The target is the nitrogen fixation protein NifU from Mycoplasmatota.

Target sequence: MVTFMHFNHNEAREIIMKHYMFPENKTLDFEEDNIITTYSQTCSDKLELSVKFENNILVQAKFNGHGCSVFLASTDILLNVVKQKSKKEIQELISLYEKFLNNNNELSDEELKAINDLWVFFNVKKHLSRMSCALLSSKTILNEIK

Starting minibinder sequence: NEVVRKIRKFFEELLEYFYDPDFSEEEVKWLIDDAWRYFREKLKQLGLEISEEEGKEIMYEVYVEFKRRNQ

Predicted starting complex, target first:
Amino acid sequence: MVTFMHFNHNEAREIIMKHYMFPENKTLDFEEDNIITTYSQTCSDKLELSVKFENNILVQAKFNGHGCSVFLASTDILLNVVKQKSKKEIQELISLYEKFLNNNNELSDEELKAINDLWVFFNVKKHLSRMSCALLSSKTILNEIK
Amino acid sequence: NEVVRKIRKFFEELLEYFYDPDFSEEEVKWLIDDAWRYFREKLKQLGLEISEEEGKEIMYEVYVEFKRRNQ
Repeated sequence: MVTFMHFNHNEAREIIMKHYMFPENKTLDFEEDNIITTYSQTCSDKLELSVKFENNILVQAKFNGHGCSVFLASTDILLNVVKQKSKKEIQELISLYEKFLNNNNELSDEELKAINDLWVFFNVKKHLSRMSCALLSSKTILNEIK
Repeated sequence: NEVVRKIRKFFEELLEYFYDPDFSEEEVKWLIDDAWRYFREKLKQLGLEISEEEGKEIMYEVYVEFKRRNQ
């Protein structure tokens, strides 16, 4: 009973729908020339990602692409969460997010706060193909910041 | 019809993640109500309209079709 009250299904659905239907970081017109294109191996998701770092801080992040609601929403939310963070902070945050998706109960309250709205994907483990959709943009960013 | 195609595509994409074979009728209604609220706002931005009754009826038809495919 208590554990299930931490992750409200209706609230998660609303946040996912919001970012799927009205993304904040999706653009048709990239201002940067270096666009990273990645495809999911387990679903038909296509990611086009543009990130810009100044003094080791992520100052601009935009994306485009097509795919399922989990892919599109997780990408938009992730970009909100990682903007204005250093490469090291981004690596740490994505590590927490991956840990959370594999076991929702392993994060402390402070760690849950750090992943922000990414908590809405607490139930993706139930659907294995949705795990890779939820992590596509995370893995793409990690590859870029090595 | 363009609006009908948009509703069907939108809701099929939502069901790919949110569908549960054990949904009660009440849970299906809640999903449709939420989906309609967001879809209606999107239609307004596109300058398109459809009544709430017709929009939700189409979504329910999509749900029934999806359920049959996944039995």

All structures and changes in binding described here are computed predictions, not laboratory measurements.

## Mutant 1: Y17H

Problem: If I introduce Y17H into the binder's first helix, does predicted binding go down?

Solution: Yes, it drops. In the starting design, binder Tyr17 rests against target Val70, Val124 and Arg130. With histidine there, the complex cannot be modelled with confidence, so the new contacts are unknown. A smaller, more polar ring probably covers the valines less well. Tyr17 stays.

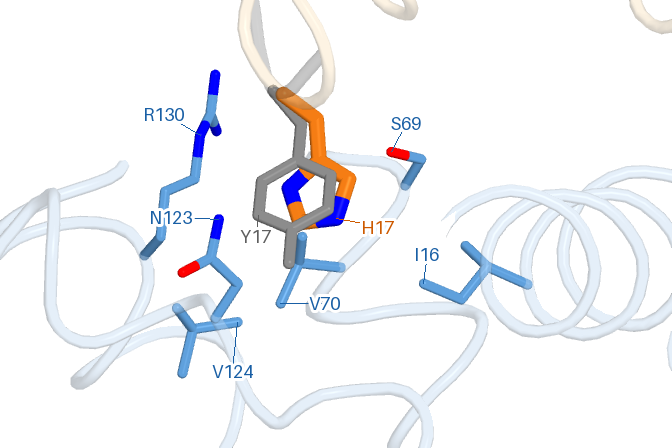
Y17H is shown with the old side chain in gray, the new one in orange, and target residues including Val70, Val124 and Arg130 in blue. In every panel, a dashed line is a polar contact in that particular model; some don't hold up in repeat predictions, and the text doesn't count them.

## Mutant 2: R37K

Problem: Does R37K, in the binder's second helix, help or hurt predicted binding?

Solution: Neither. Binder Arg37 forms a salt bridge with target Glu14, and lysine, also positively charged, preserves it. Binder Leu31 picks up a contact with target Arg13, without any clear benefit. The starting design remains the best design so far.

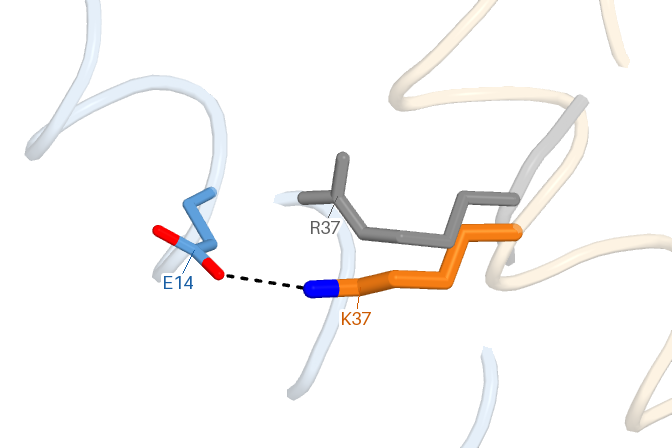
R37K is shown beside target Glu14.

## Mutant 3: E13D

Problem: Label the E13D mutant as gain, loss or neutral with respect to predicted binding.

Solution: Gain. Binder Glu13, in the first helix, hydrogen-bonds to target Tyr20, and aspartate keeps that bond with a side chain one carbon shorter. Elsewhere, the backbone of binder Tyr17 gains a hydrogen bond to target His127, that of binder Glu16 loses one to target Arg130, and binder Leu31 meets target Arg13. The shorter link may let the helix settle more favorably. E13D is carried forward.

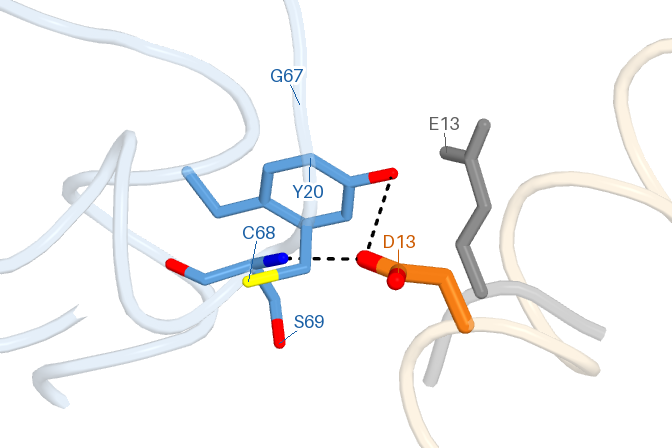
E13D is shown with target Tyr20, Gly67, Cys68 and Ser69.

## Mutant 4: D34Y

Problem: If I add D34Y to the E13D design, is binding expected to fall?

Solution: Yes, and steeply. Binder Asp34, in the second helix, forms a salt bridge with target Arg13 and touches Met17, while lying near the like charge of target Glu14. The tyrosine mutant yields no reliable arrangement of the two proteins. Its large, rigid ring may simply not fit here. The mutation is dropped.

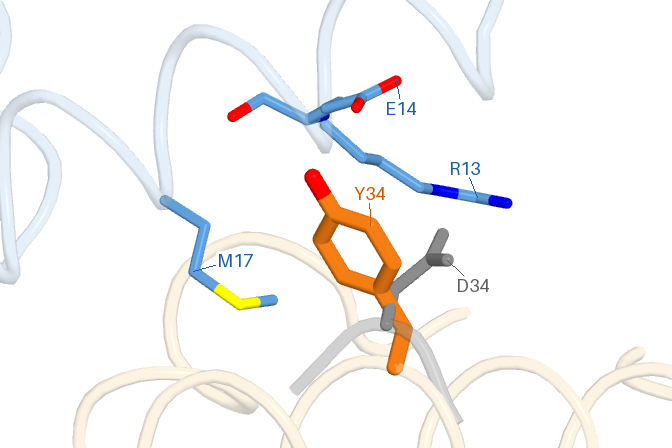
D34Y is shown among target Arg13, Glu14 and Met17.

## Mutant 5: Y17M

Problem: Is Y17M predicted to help or hurt binding?

Solution: It hurts. In the best design so far, binder Tyr17 lies against target Val70, Val124 and His127 and hydrogen-bonds to the backbone of Val124. Methionine leaves the binder's placement uncertain. It is hydrophobic but has neither ring nor hydroxyl, which suggests that hydrophobicity alone is not enough. Tyr17 is retained.

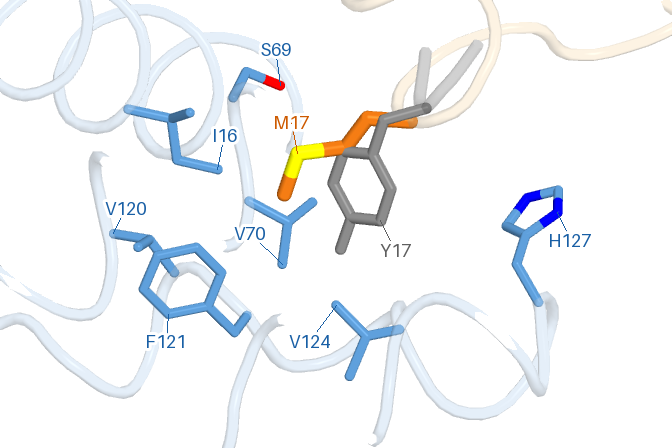
Y17M is shown with nearby target residues, including Val70, Val124 and His127.

## Mutant 6: F18W

Problem: Is the F18W mutant a gain, a loss or neutral for modelled binding?

Solution: A loss. Binder Phe18, in the first helix, sits against target Arg13 and Ile16. Tryptophan is also aromatic, but its double ring may be too large for that space. The mutant's structure is too uncertain to confirm this. Phe18 stays.

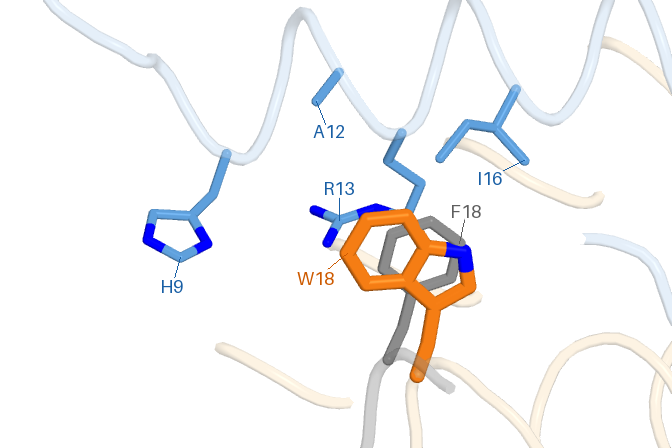
F18W is shown with target His9, Ala12, Arg13 and Ile16.

## Mutant 7: Y38N

Problem: If I introduce Y38N, does computed binding weaken?

Solution: Yes, it weakens. From the second helix, binder Tyr38 spreads across target Glu14, Met17, Lys18 and Phe22 and hydrogen-bonds to the backbone of Glu14. No dependable model of the complex emerges with asparagine, which is plausibly too short to cover this surface. Tyr38 is kept.

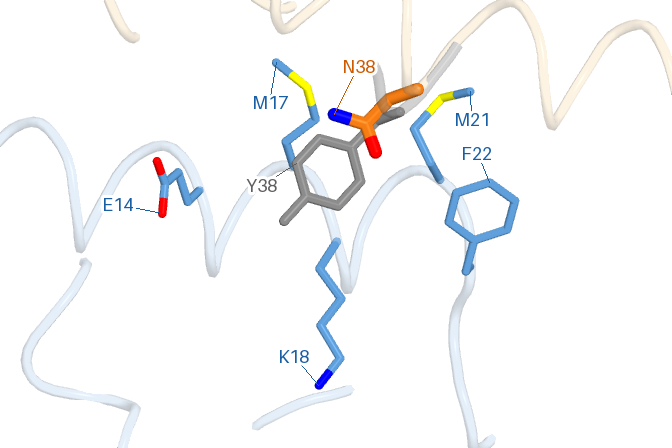
Y38N is shown with target Glu14, Met17, Lys18, Met21 and Phe22.

## Mutant 8: R37Y

Problem: Does R37Y help or hurt binding in the prediction?

Solution: Neither. The salt bridge from binder Arg37 to target Glu14 disappears, and tyrosine finds no lasting partner. Binder Lys42 also loses its hydrogen bond to the backbone of target Met21. Neither interaction seems essential, perhaps because water competes well for such polar groups. The mutation is not adopted.

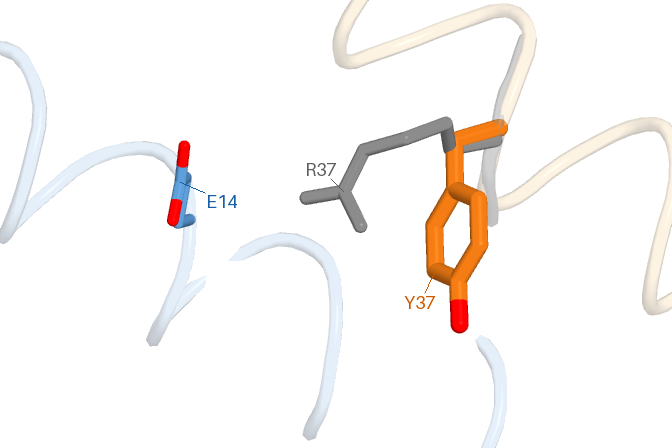
R37Y is shown beside target Glu14.

## Mutant 9: K42I

Problem: Label K42I as gain, loss or neutral for predicted binding.

Solution: Loss. Binder Lys42, in the second helix, lies along target Met21 and Phe22 and hydrogen-bonds to the backbone of Met21. With isoleucine, the binder cannot be placed reliably. Since R37Y loses the same hydrogen bond at no clear cost, the likelier problem is shape: a short, branched side chain replaces a long, flexible one. Lys42 stays.

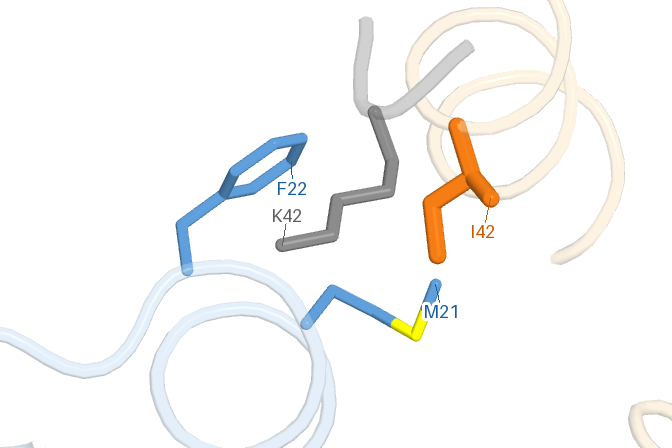
K42I is shown with target Met21 and Phe22.

## Mutant 10: D34L

Problem: If I introduce D34L, does predicted binding go down?

Solution: No, it goes up. Binder Leu34 gives up aspartate's salt bridge with target Arg13 and instead nestles against target Arg13, Glu14 and Met17. Binder Phe10 now reaches target Met17, and binder Tyr38 reaches target Met21. Tyr38 loses its hydrogen bond to target Glu14, and binder Leu31 leaves target Arg13.

Leucine probably helps by removing the repulsion with Glu14 and covering nonpolar surface, which even charged residues offer along their carbon chains. Set beside D34Y, this suggests room for only a moderately sized side chain. The best design so far becomes E13D+D34L.

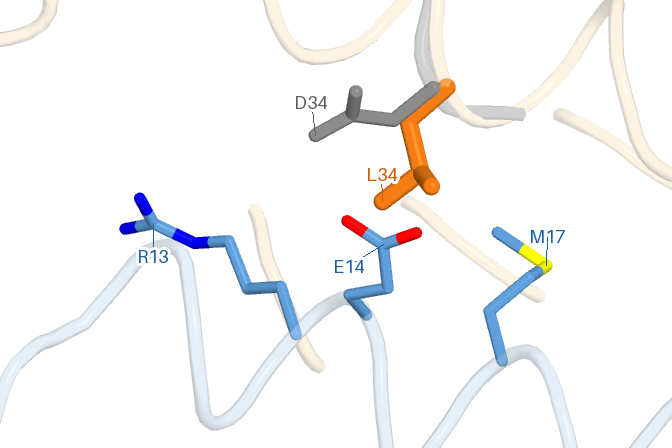
D34L is shown among target Arg13, Glu14 and Met17.

## Mutant 11: L31Q

Problem: Is L31Q, in the second helix, expected to help or hurt binding?

Solution: It hurts. Binder Leu31 now has no consistent contact with the target, and glutamine only grazes target Arg13. Contacts of binder Trp30 with target Arg13 and binder Tyr38 with target Met21 vanish, while binder Tyr17 and Ala35 reach target Ile16 and Met17, respectively. These mixed shifts do not clearly explain the result. Leu31 is retained.

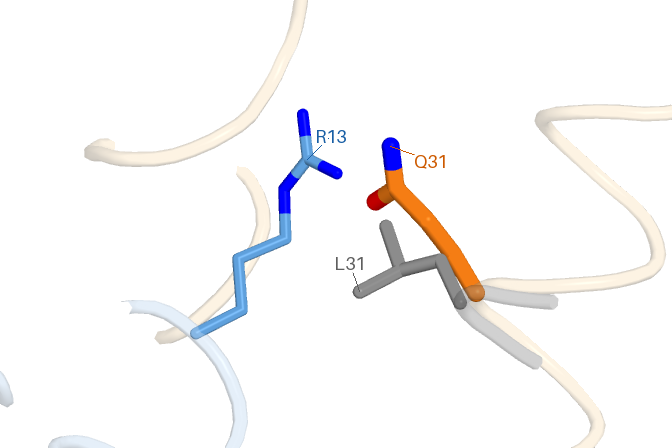
L31Q is shown beside target Arg13.

## Mutant 12: Y17D

Problem: Does Y17D count as a gain, a loss or neutral for computed binding?

Solution: A loss. Binder Asp17 touches target Cys68 and Ser69, hydrogen-bonds to Ser69, and bonds through its backbone to target Arg130. However, tyrosine's cover over target Val70, Val124 and His127 is gone. Binder Phe10 also leaves target Met17 and Tyr20, and binder Glu16 loses its salt bridge with target Arg130. The new hydrogen bonds apparently cannot repay these losses. The mutation is discarded.

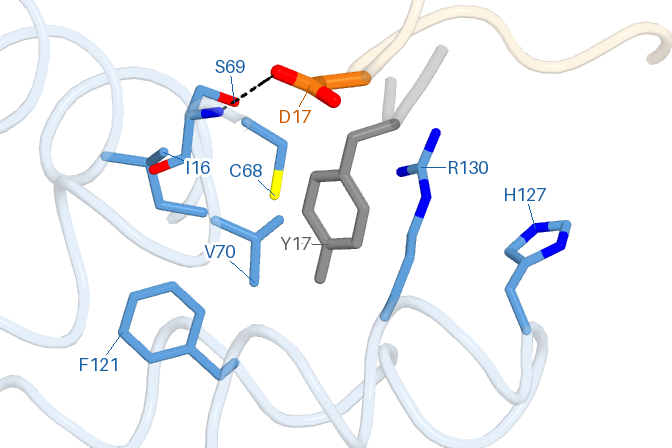
Y17D is shown with target residues including Cys68, Ser69, Val70 and Arg130.

## Mutant 13: Y17L

Problem: If I introduce Y17L, does modelled binding fall?

Solution: Yes, it falls. Binder Leu17 makes only a backbone hydrogen bond to target Arg130 and reproduces none of tyrosine's packing against target Val70, Val124 and His127. Together with histidine, methionine and aspartate, it suggests that this site favors tyrosine's combination of reach, ring and hydroxyl. Tyr17 stays.

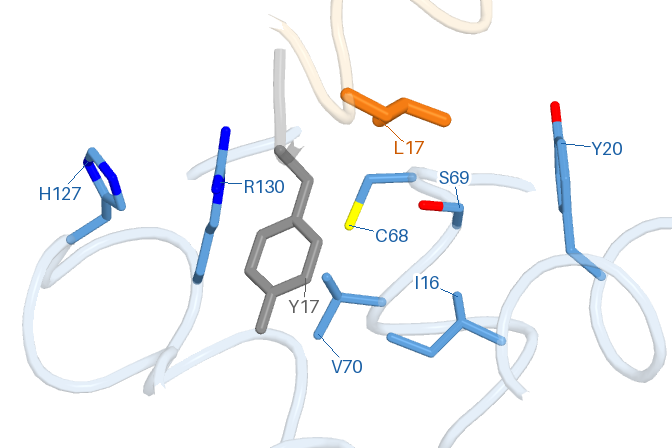
Y17L is shown with target residues including Val70, His127 and Arg130.

## Mutant 14: F10W

Problem: Does F10W, in the first helix, help or hurt predicted binding?

Solution: It helps greatly. Binder Phe10 touches target Met17, Tyr20 and Met21, whereas Trp10 rests on just Tyr20 and Met21. Along the same helix, the backbone of binder Asp13 gains a hydrogen bond to target Ser69, and binder Tyr17 meets target Ile16 and bonds to the backbone of Val124. Binder Trp30 and Leu34 lose contact with target Arg13.

The broader ring may cover its patch more fully and seat the whole helix better. The best design so far becomes F10W+E13D+D34L.

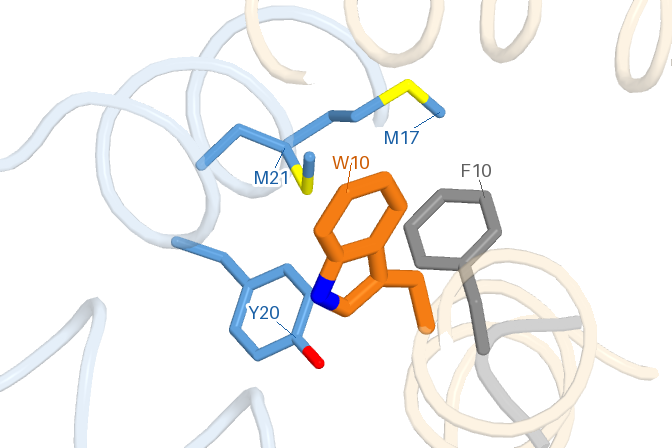
F10W is shown with target Met17, Tyr20 and Met21.

## Mutant 15: Y38Q

Problem: Label Y38Q as gain, loss or neutral with respect to expected binding.

Solution: Neutral. Binder Tyr38 spans target Glu14, Met17, Lys18, Met21 and Phe22. Glutamine keeps only Met17 and Lys18 but adds a hydrogen bond to the backbone of Lys18. Its extra carbon may supply reach that asparagine lacks, although the two mutations are made in different backgrounds. With no clear gain, Tyr38 stays.

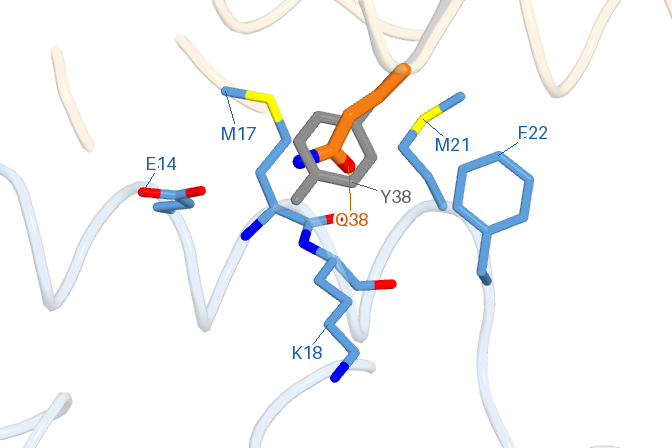
Y38Q is shown with target Glu14, Met17, Lys18, Met21 and Phe22.

## Mutant 16: F18G

Problem: If I introduce F18G, does predicted binding go down?

Solution: Yes, it drops sharply. Glycine removes the binder ring that covers target Arg13 and Ile16, leaving a backbone hydrogen bond to Arg13. Binder Tyr17 leaves target His127 and shifts its hydrogen bond from target Val124 to Val120, while binder Tyr38 trades contact with target Met21 for a bond to Glu14. Lost packing is the likely cause, and glycine may also loosen the helix. Phe18 is kept.

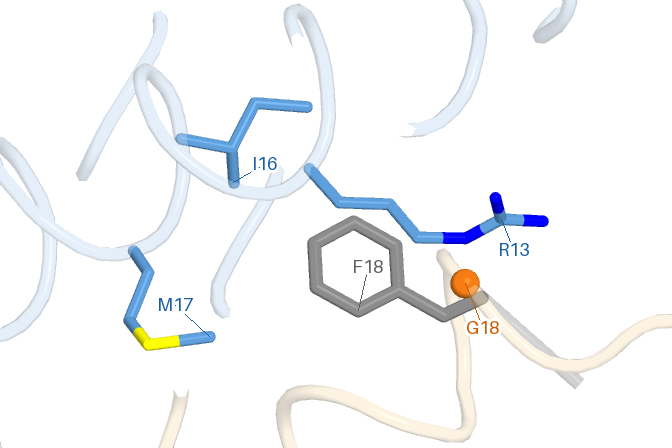
F18G is shown with target Arg13, Ile16 and Met17.

## What this target wants

The best design overall is F10W+E13D+D34L, with a confidently modelled interface and far better predicted binding than the start.

Final sequence: NEVVRKIRKWFEDLLEYFYDPDFSEEEVKWLIDLAWRYFREKLKQLGLEISEEEGKEIMYEVYVEFKRRNQ

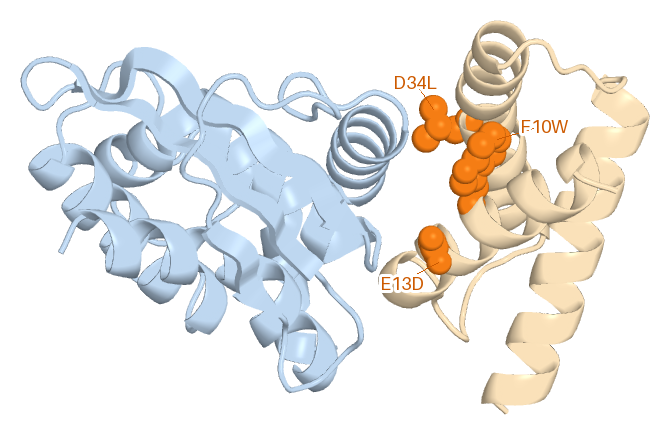
The final complex is shown with the target in pale blue, the binder in pale orange, and the side chains that differ from the start as orange spheres.

On the binder's first helix, the predictions favor an aromatic face with each ring matched to its site: Trp10 on target Tyr20 and Met21, Tyr17 among target Ile16, Val70, Val124 and His127, and Phe18 on target Arg13 and Ile16. At binder position 13, they prefer aspartate to the longer glutamate for bonding to target Tyr20.

On the second helix, they favor a medium-sized nonpolar residue, Leu34, against target Glu14 and Met17. Binder position 38 appears to need enough length to reach target Met17 and Lys18, as tyrosine and glutamine have, and the flexible Lys42 suits target Met21 and Phe22. Binder position 37 tolerates lysine or tyrosine, while Leu31 is preferred to glutamine despite having little direct contact.

The predictions argue against replacing binder Tyr17, removing or enlarging the ring at 18, and placing tyrosine at 34, asparagine at 38 or isoleucine at 42. Overall, they favor well-fitted packing over salt bridges to target Arg13 and Glu14.